# Side-chain swaps in a minibinder against a glutaredoxin domain-containing protein

The target is a glutaredoxin domain-containing protein from Desulfovibrionales.

Target sequence: MSKIVKVYALSTCIHCKHCKEYLDERGQVYDCVYVDRLSGDERRDTIDAIKKVNPGLSFPTVLVGETAVIGFDKDALEKALED

Starting binder sequence: MLEFIKEQYELMKEFAKTEEGKKNTSEMKKEFKKLVEEFEKQGASEEELMEAYDLMNKMMVFLLLIEQEVEENN

All structures and binding outcomes here are predictions from a modelled interface, not measurements.

## Round 1: M50W+D54R

On binder helix 3, Met50 grazes target Ile14 and His15, and Asp54 hydrogen-bonds to that histidine. Swapping them for tryptophan and arginine gives a large predicted loss, so the starting design remains the parent sequence. The variant has no reliable placement on the target. Losing the hydrogen-bond acceptor or adding bulk could be responsible.

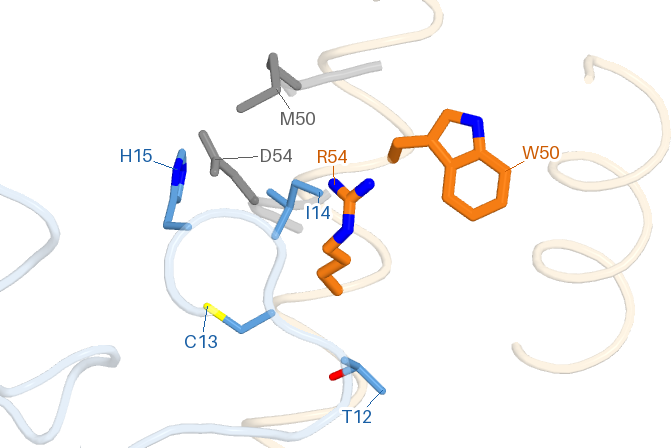
M50W+D54R overlaid on the parent's pose near target Thr12, Cys13, Ile14 and His15, with old side chains gray, new ones orange and target residues blue. In every panel, a dashed line is a polar contact in that particular model; the text goes by what most predictions agree on, which may be fewer bonds.

## Round 2: D54S+L65I

Serine replaces binder Asp54, the partner of target His15, and isoleucine replaces binder Leu65, which rests against target Leu57. The variant scores below the parent sequence and is dropped. Its binding mode is uncertain. Serine may be too short to reach the histidine, or isoleucine may fit the target loop less well.

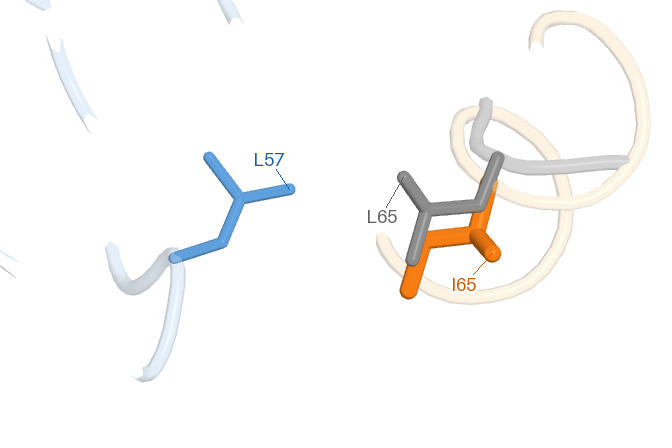
L65I beside target Leu57.

## Round 3: E71W

Binder Glu71, which hydrogen-bonds to the backbone of target Gly40 and forms a salt bridge with Arg43, becomes tryptophan. Predicted affinity is essentially unchanged, and the parent sequence stays. The new ring lies against target Gly40 and Asp41, and this packing may roughly offset the lost polar contacts.

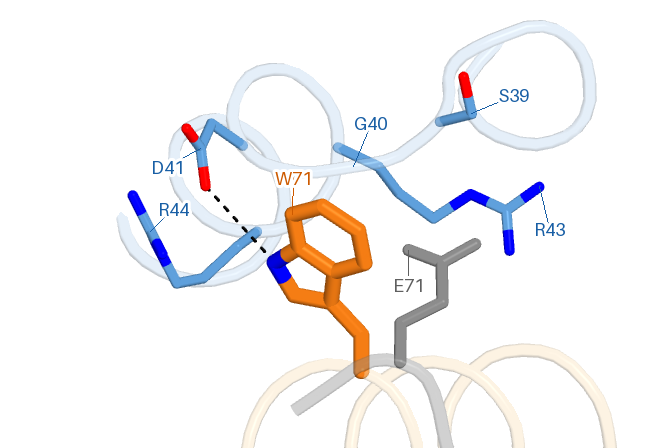
E71W among target Gly40, Asp41 and Arg43.

## Round 4: Y53V+L64W

Binder Tyr53, in contact with target Ile14, becomes valine, while binder Leu64, set against target Arg43 and Ile47, becomes tryptophan. The modelled interaction gets much weaker, and neither swap is kept. No dependable complex emerges. The smaller valine may cover too little, and the tryptophan may crowd its site.

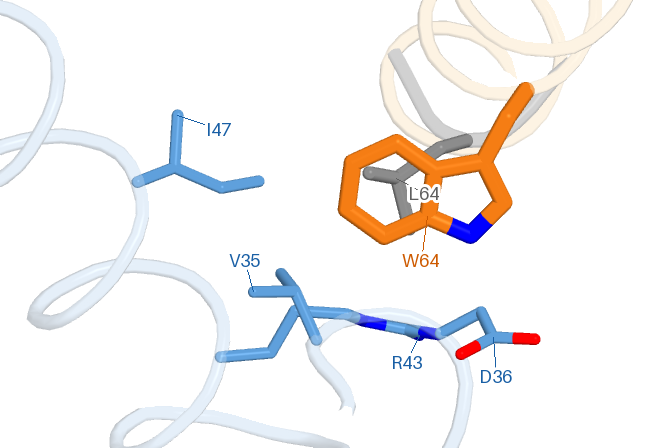
L64W near target Val35, Asp36, Arg43 and Ile47.

## Round 5: L64Y+E72K

Tyrosine replaces binder Leu64 beside target Arg43 and Ile47, and lysine replaces binder Glu72, which only brushes target Arg44. The pair is far inferior by the score and is discarded. The model cannot settle on a bound arrangement. An oversized ring and a positive charge near arginine are both plausible causes.

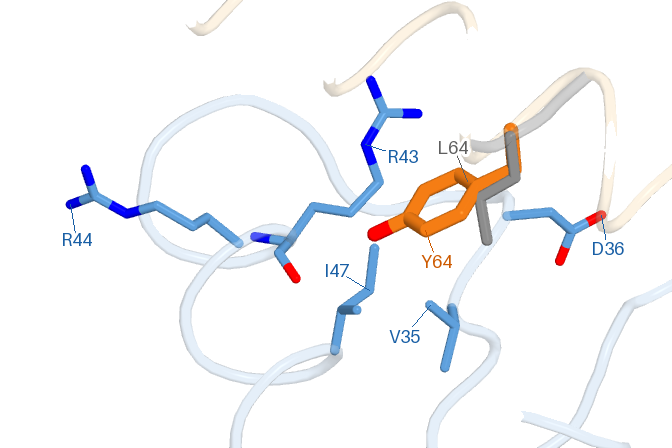
L64Y overlaid on the parent's pose near target Asp36, Arg43, Arg44 and Ile47.

## Round 6: N57D+E71W

Binder Asn57, which touches target Cys13, becomes aspartate, and binder Glu71, bonded to target Gly40 and Arg43, again becomes tryptophan. The result is a predicted gain, and this variant becomes the parent sequence.

Asp57 retains the cysteine contact, and Trp71 covers target Gly40 and Asp41. Elsewhere, binder Leu64 meets target Asp36, binder Gln68 hydrogen-bonds to the target Gly40 backbone, and binder Lys29 approaches the like-charged target Arg43. Since E71W alone is neutral, the gain probably comes from N57D or from the combination. An acid may suit the start of the target helix just past Cys13, as helix amino ends often favor negative charge.

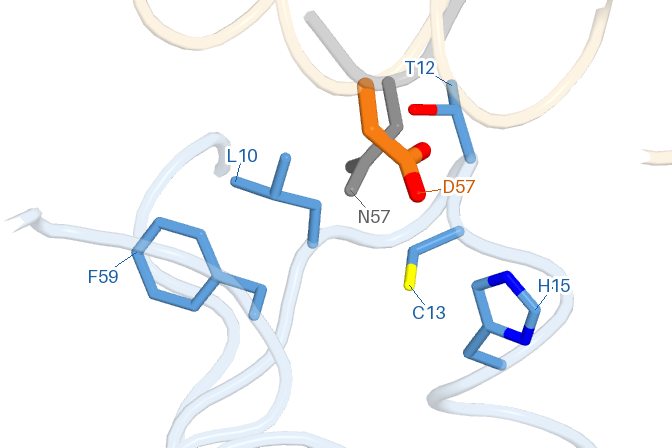
N57D near target Thr12, Cys13, His15 and Phe59.

## Round 7: M56V

Binder Met56, in marginal contact with target Thr12, becomes valine. Predicted affinity is lower, so methionine stays. Valine makes no consistent target contact, and binder Leu64 loses target Asp36, although binder Glu72 now touches target Arg44. Valine's shorter reach and poorer helix preference may account for the loss.

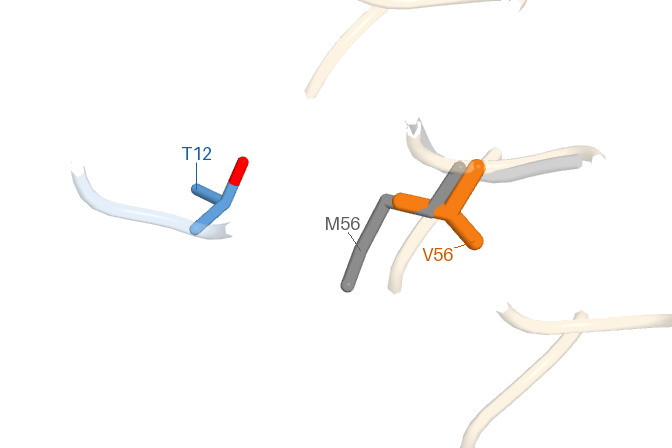
M56V beside target Thr12.

## Round 8: L64F

Phenylalanine replaces binder Leu64, which now sits against target Asp36 and Arg43. The variant scores below the parent sequence and is set aside.

The ring keeps both partners and adds target Leu10, Val35, Ile47 and Phe59. Binder Met56 and Asp57 also reach target Ile14, but binder Val61 loses target Leu57 and Phe59. The bulkier residue appears to shift the helix, gaining contacts at the expense of a neighbor's hydrophobic fit.

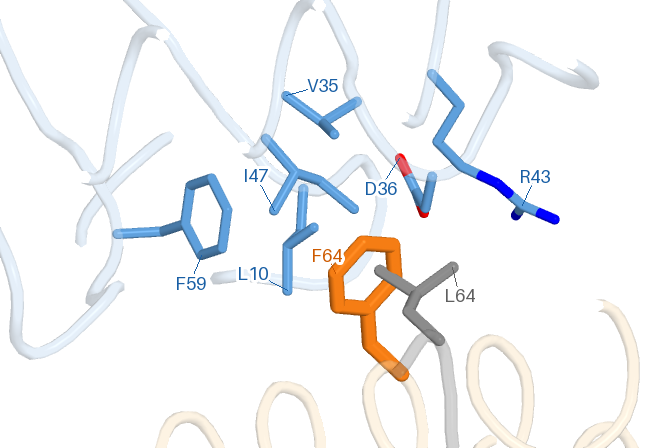
L64F among target Leu10, Val35, Asp36, Arg43, Ile47 and Phe59.

## Round 9: E19K+W71E

Glu19 on binder helix 2, which has no stable target contact, becomes lysine, and binder Trp71, lying over target Gly40 and Asp41, reverts to glutamate. The modelled interaction gets weaker, leaving the parent sequence in place.

Glu71 recovers its original bonds. Binder Gln68 trades the target Gly40 backbone for Arg43, and binder Leu64 loses target Asp36. This suggests that tryptophan helps once Asp57 is present, although an effect of E19K cannot be excluded.

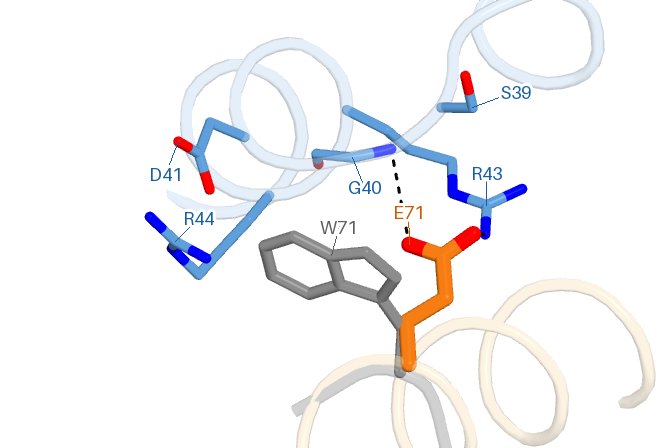
W71E near target Gly40, Asp41 and Arg43.

## Round 10: D57I+V61M

Isoleucine replaces binder Asp57 at target Cys13, and methionine replaces binder Val61 at target Leu57 and Phe59. Predicted affinity is far lower, and the pair is rejected. The pose is too uncertain to assign contacts. Removing the acid could be costly, as could forcing a longer side chain into a close hydrophobic fit.

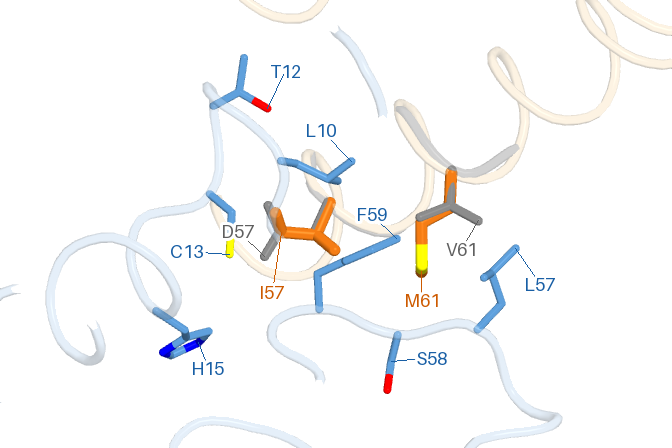
D57I+V61M overlaid on the parent's pose near target Cys13, Leu57 and Phe59.

## Round 11: L64I

Binder Leu64, against target Asp36 and Arg43, becomes its isomer isoleucine. This design is superior by the score and takes over as the parent sequence.

Ile64 keeps the same partners, while binder Lys33 gains target Thr12 and binder Gln68 adds a hydrogen bond to target Arg43. Moving the branch point without adding volume may let the neighboring side chains seat better.

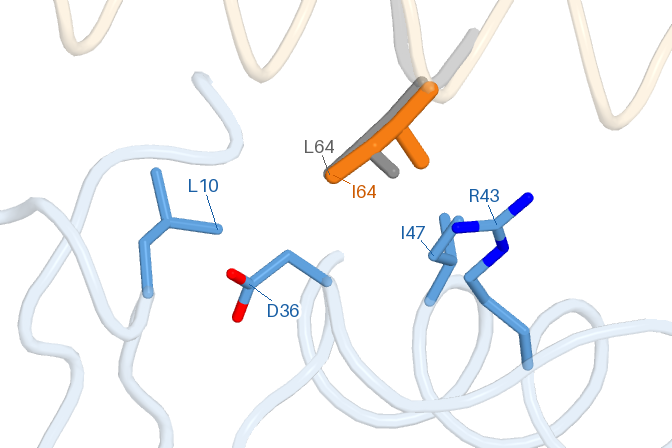
L64I among target Leu10, Asp36, Arg43 and Ile47.

## Round 12: Q68L

Leucine replaces binder Gln68, which lies along target Arg43 and hydrogen-bonds to both it and the Gly40 backbone. The swap brings a predicted loss and is not retained. Leu68 touches target Arg44 instead, and binder Glu72 loses its salt bridge to that arginine. The likely cost is that leucine's side chain cannot form either hydrogen bond.

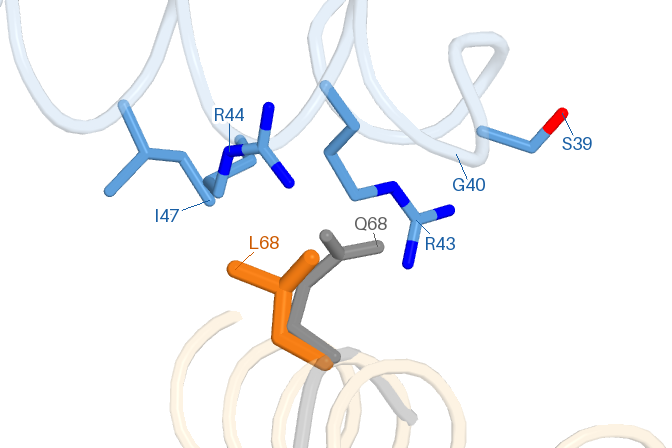
Q68L near target Gly40, Arg43 and Arg44.

## Round 13: I64E+W71S

Binder Ile64, at target Asp36 and Arg43, becomes glutamate, and binder Trp71, at target Gly40 and Asp41, becomes serine. The variant scores far below the parent sequence, which is retained. No trustworthy pose results. Glutamate may be unfavorable when partly buried beside an aspartate, and serine offers little of tryptophan's packing surface.

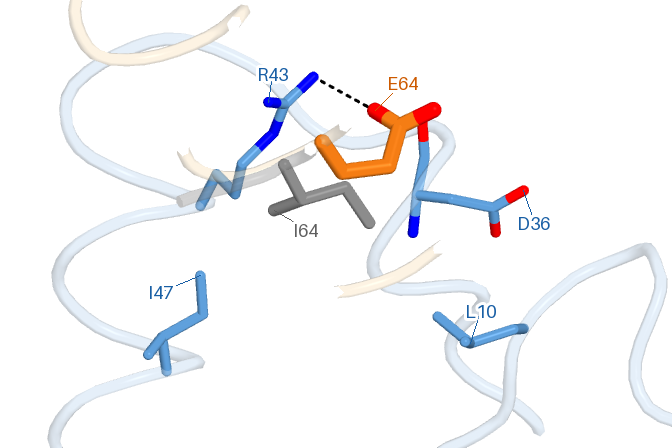
I64E near target Leu10, Asp36, Arg43 and Ile47.

## Round 14: K29N+L65F

Asparagine replaces binder Lys29, close to the positive target Arg43, and phenylalanine replaces binder Leu65 at target Leu57. The modelled interaction gets much weaker, and both swaps are dropped. The bound geometry is unresolved. Crowding by the ring may outweigh any relief of charge repulsion, but the two effects are not separated.

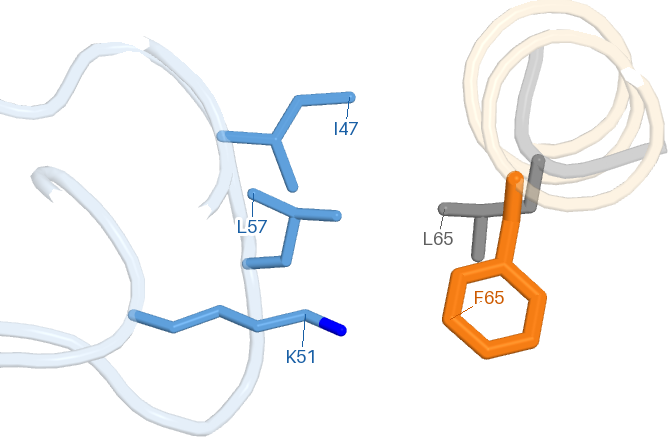
L65F near target Ile47, Lys51 and Leu57.

## Round 15: K33L+M56L

Lys33 on binder helix 2 touches target Thr12, while Met56 on helix 3 only skims it, and both become leucine. Predicted affinity is higher, making this the new parent sequence. Both leucines rest against the threonine, and binder Met60 gains target Asp36. Two helix-friendly hydrophobic residues probably enclose the threonine better, though neither can be credited alone.

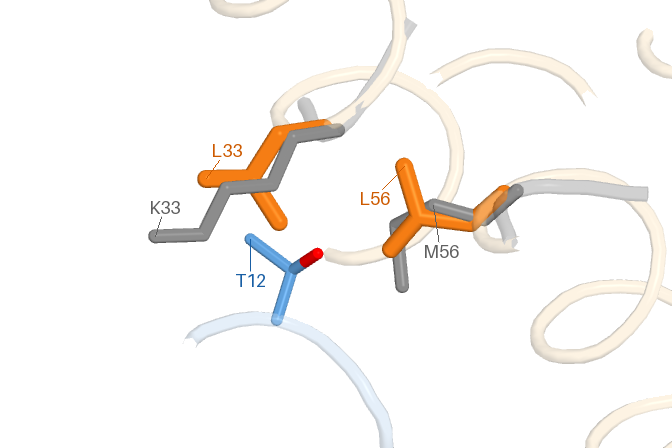
K33L+M56L beside target Thr12.

## Round 16: Y53V+Q68N

Binder Tyr53, at target Ile14, becomes valine, and binder Gln68, bonded to target Gly40 and Arg43, shortens to asparagine. A large predicted loss follows, so the parent sequence stands.

Val53 still touches the isoleucine. Asn68 keeps the hydrogen bond to the arginine but loses the packing against it and the backbone bond. Binder Leu56 and Met60 also lose target Thr12 and Asp36, respectively. Shortening either side chain may disturb how the whole helix sits.

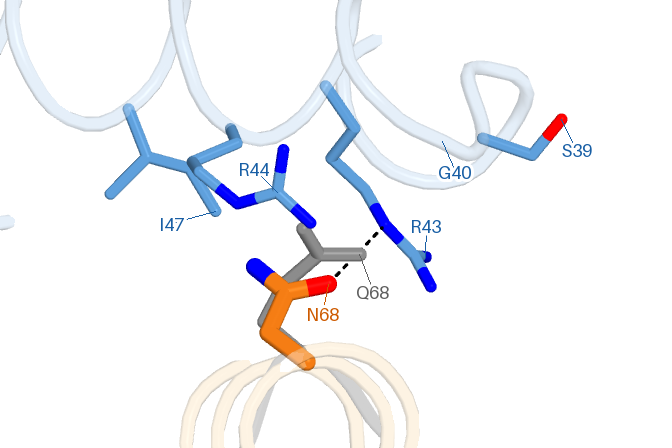
Q68N near target Gly40, Arg43 and Arg44.

## Round 17: D57E

Binder Asp57, against target Cys13, lengthens to glutamate. The variant is inferior by the score and is not adopted. Glu57 leaves the cysteine to contact target Phe59 and hydrogen-bond to its backbone, while binder Met60 loses target Asp36. Because the charge is unchanged, the acid's reach appears to matter.

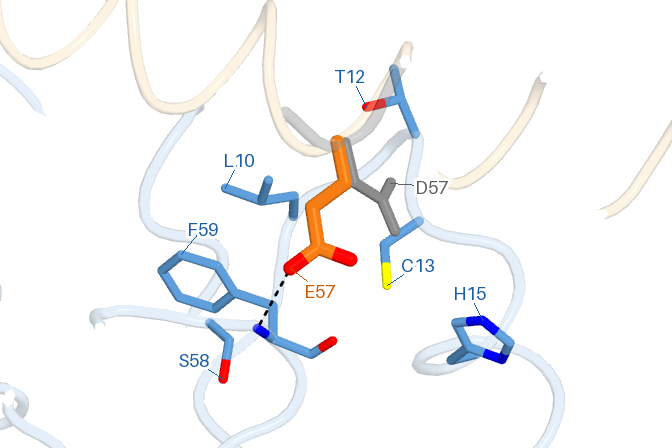
D57E near target Cys13, Ser58 and Phe59.

## Design carrying K33L+M56L+N57D+L64I+E71W

The best design is that of round 15, which scores far above the start and has a confidently predicted interface.

Final binder sequence: MLEFIKEQYELMKEFAKTEEGKKNTSEMKKEFLKLVEEFEKQGASEEELMEAYDLLDKMMVFLILIEQEVWENN

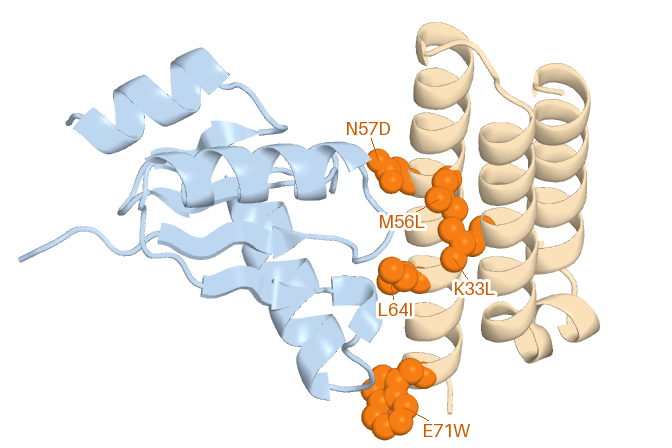
The final complex, with the target pale blue, the binder pale orange and side chains that differ from the start as orange spheres.

The predictions favor an interface carried by binder helix 3, with support from helix 2. At one end, they favor leucines at binder positions 33 and 56 around target Thr12 and a short acid at 57 beside target Cys13. Binder Tyr53 and Asp54 remain against target Ile14 and His15. In the middle, they favor aliphatic side chains: binder Val61 and Leu65 on the target's Leu57 loop, and binder Ile64 at target Asp36 and Arg43. Evidence for binder positions 53, 54, 61 and 65 comes only from paired swaps.

At the other end, the predictions favor binder Gln68, long and polar enough to bond to both target Gly40 and Arg43. Binder Glu67 and Glu72 pair with target Arg43 and Arg44, and binder Trp71 over target Gly40 and Asp41 appears useful alongside Asp57. In the binder, the predictions disfavor aromatic bulk at 64, valine at 56, glutamate at 57 and leucine at 68, even where such a swap creates new contacts.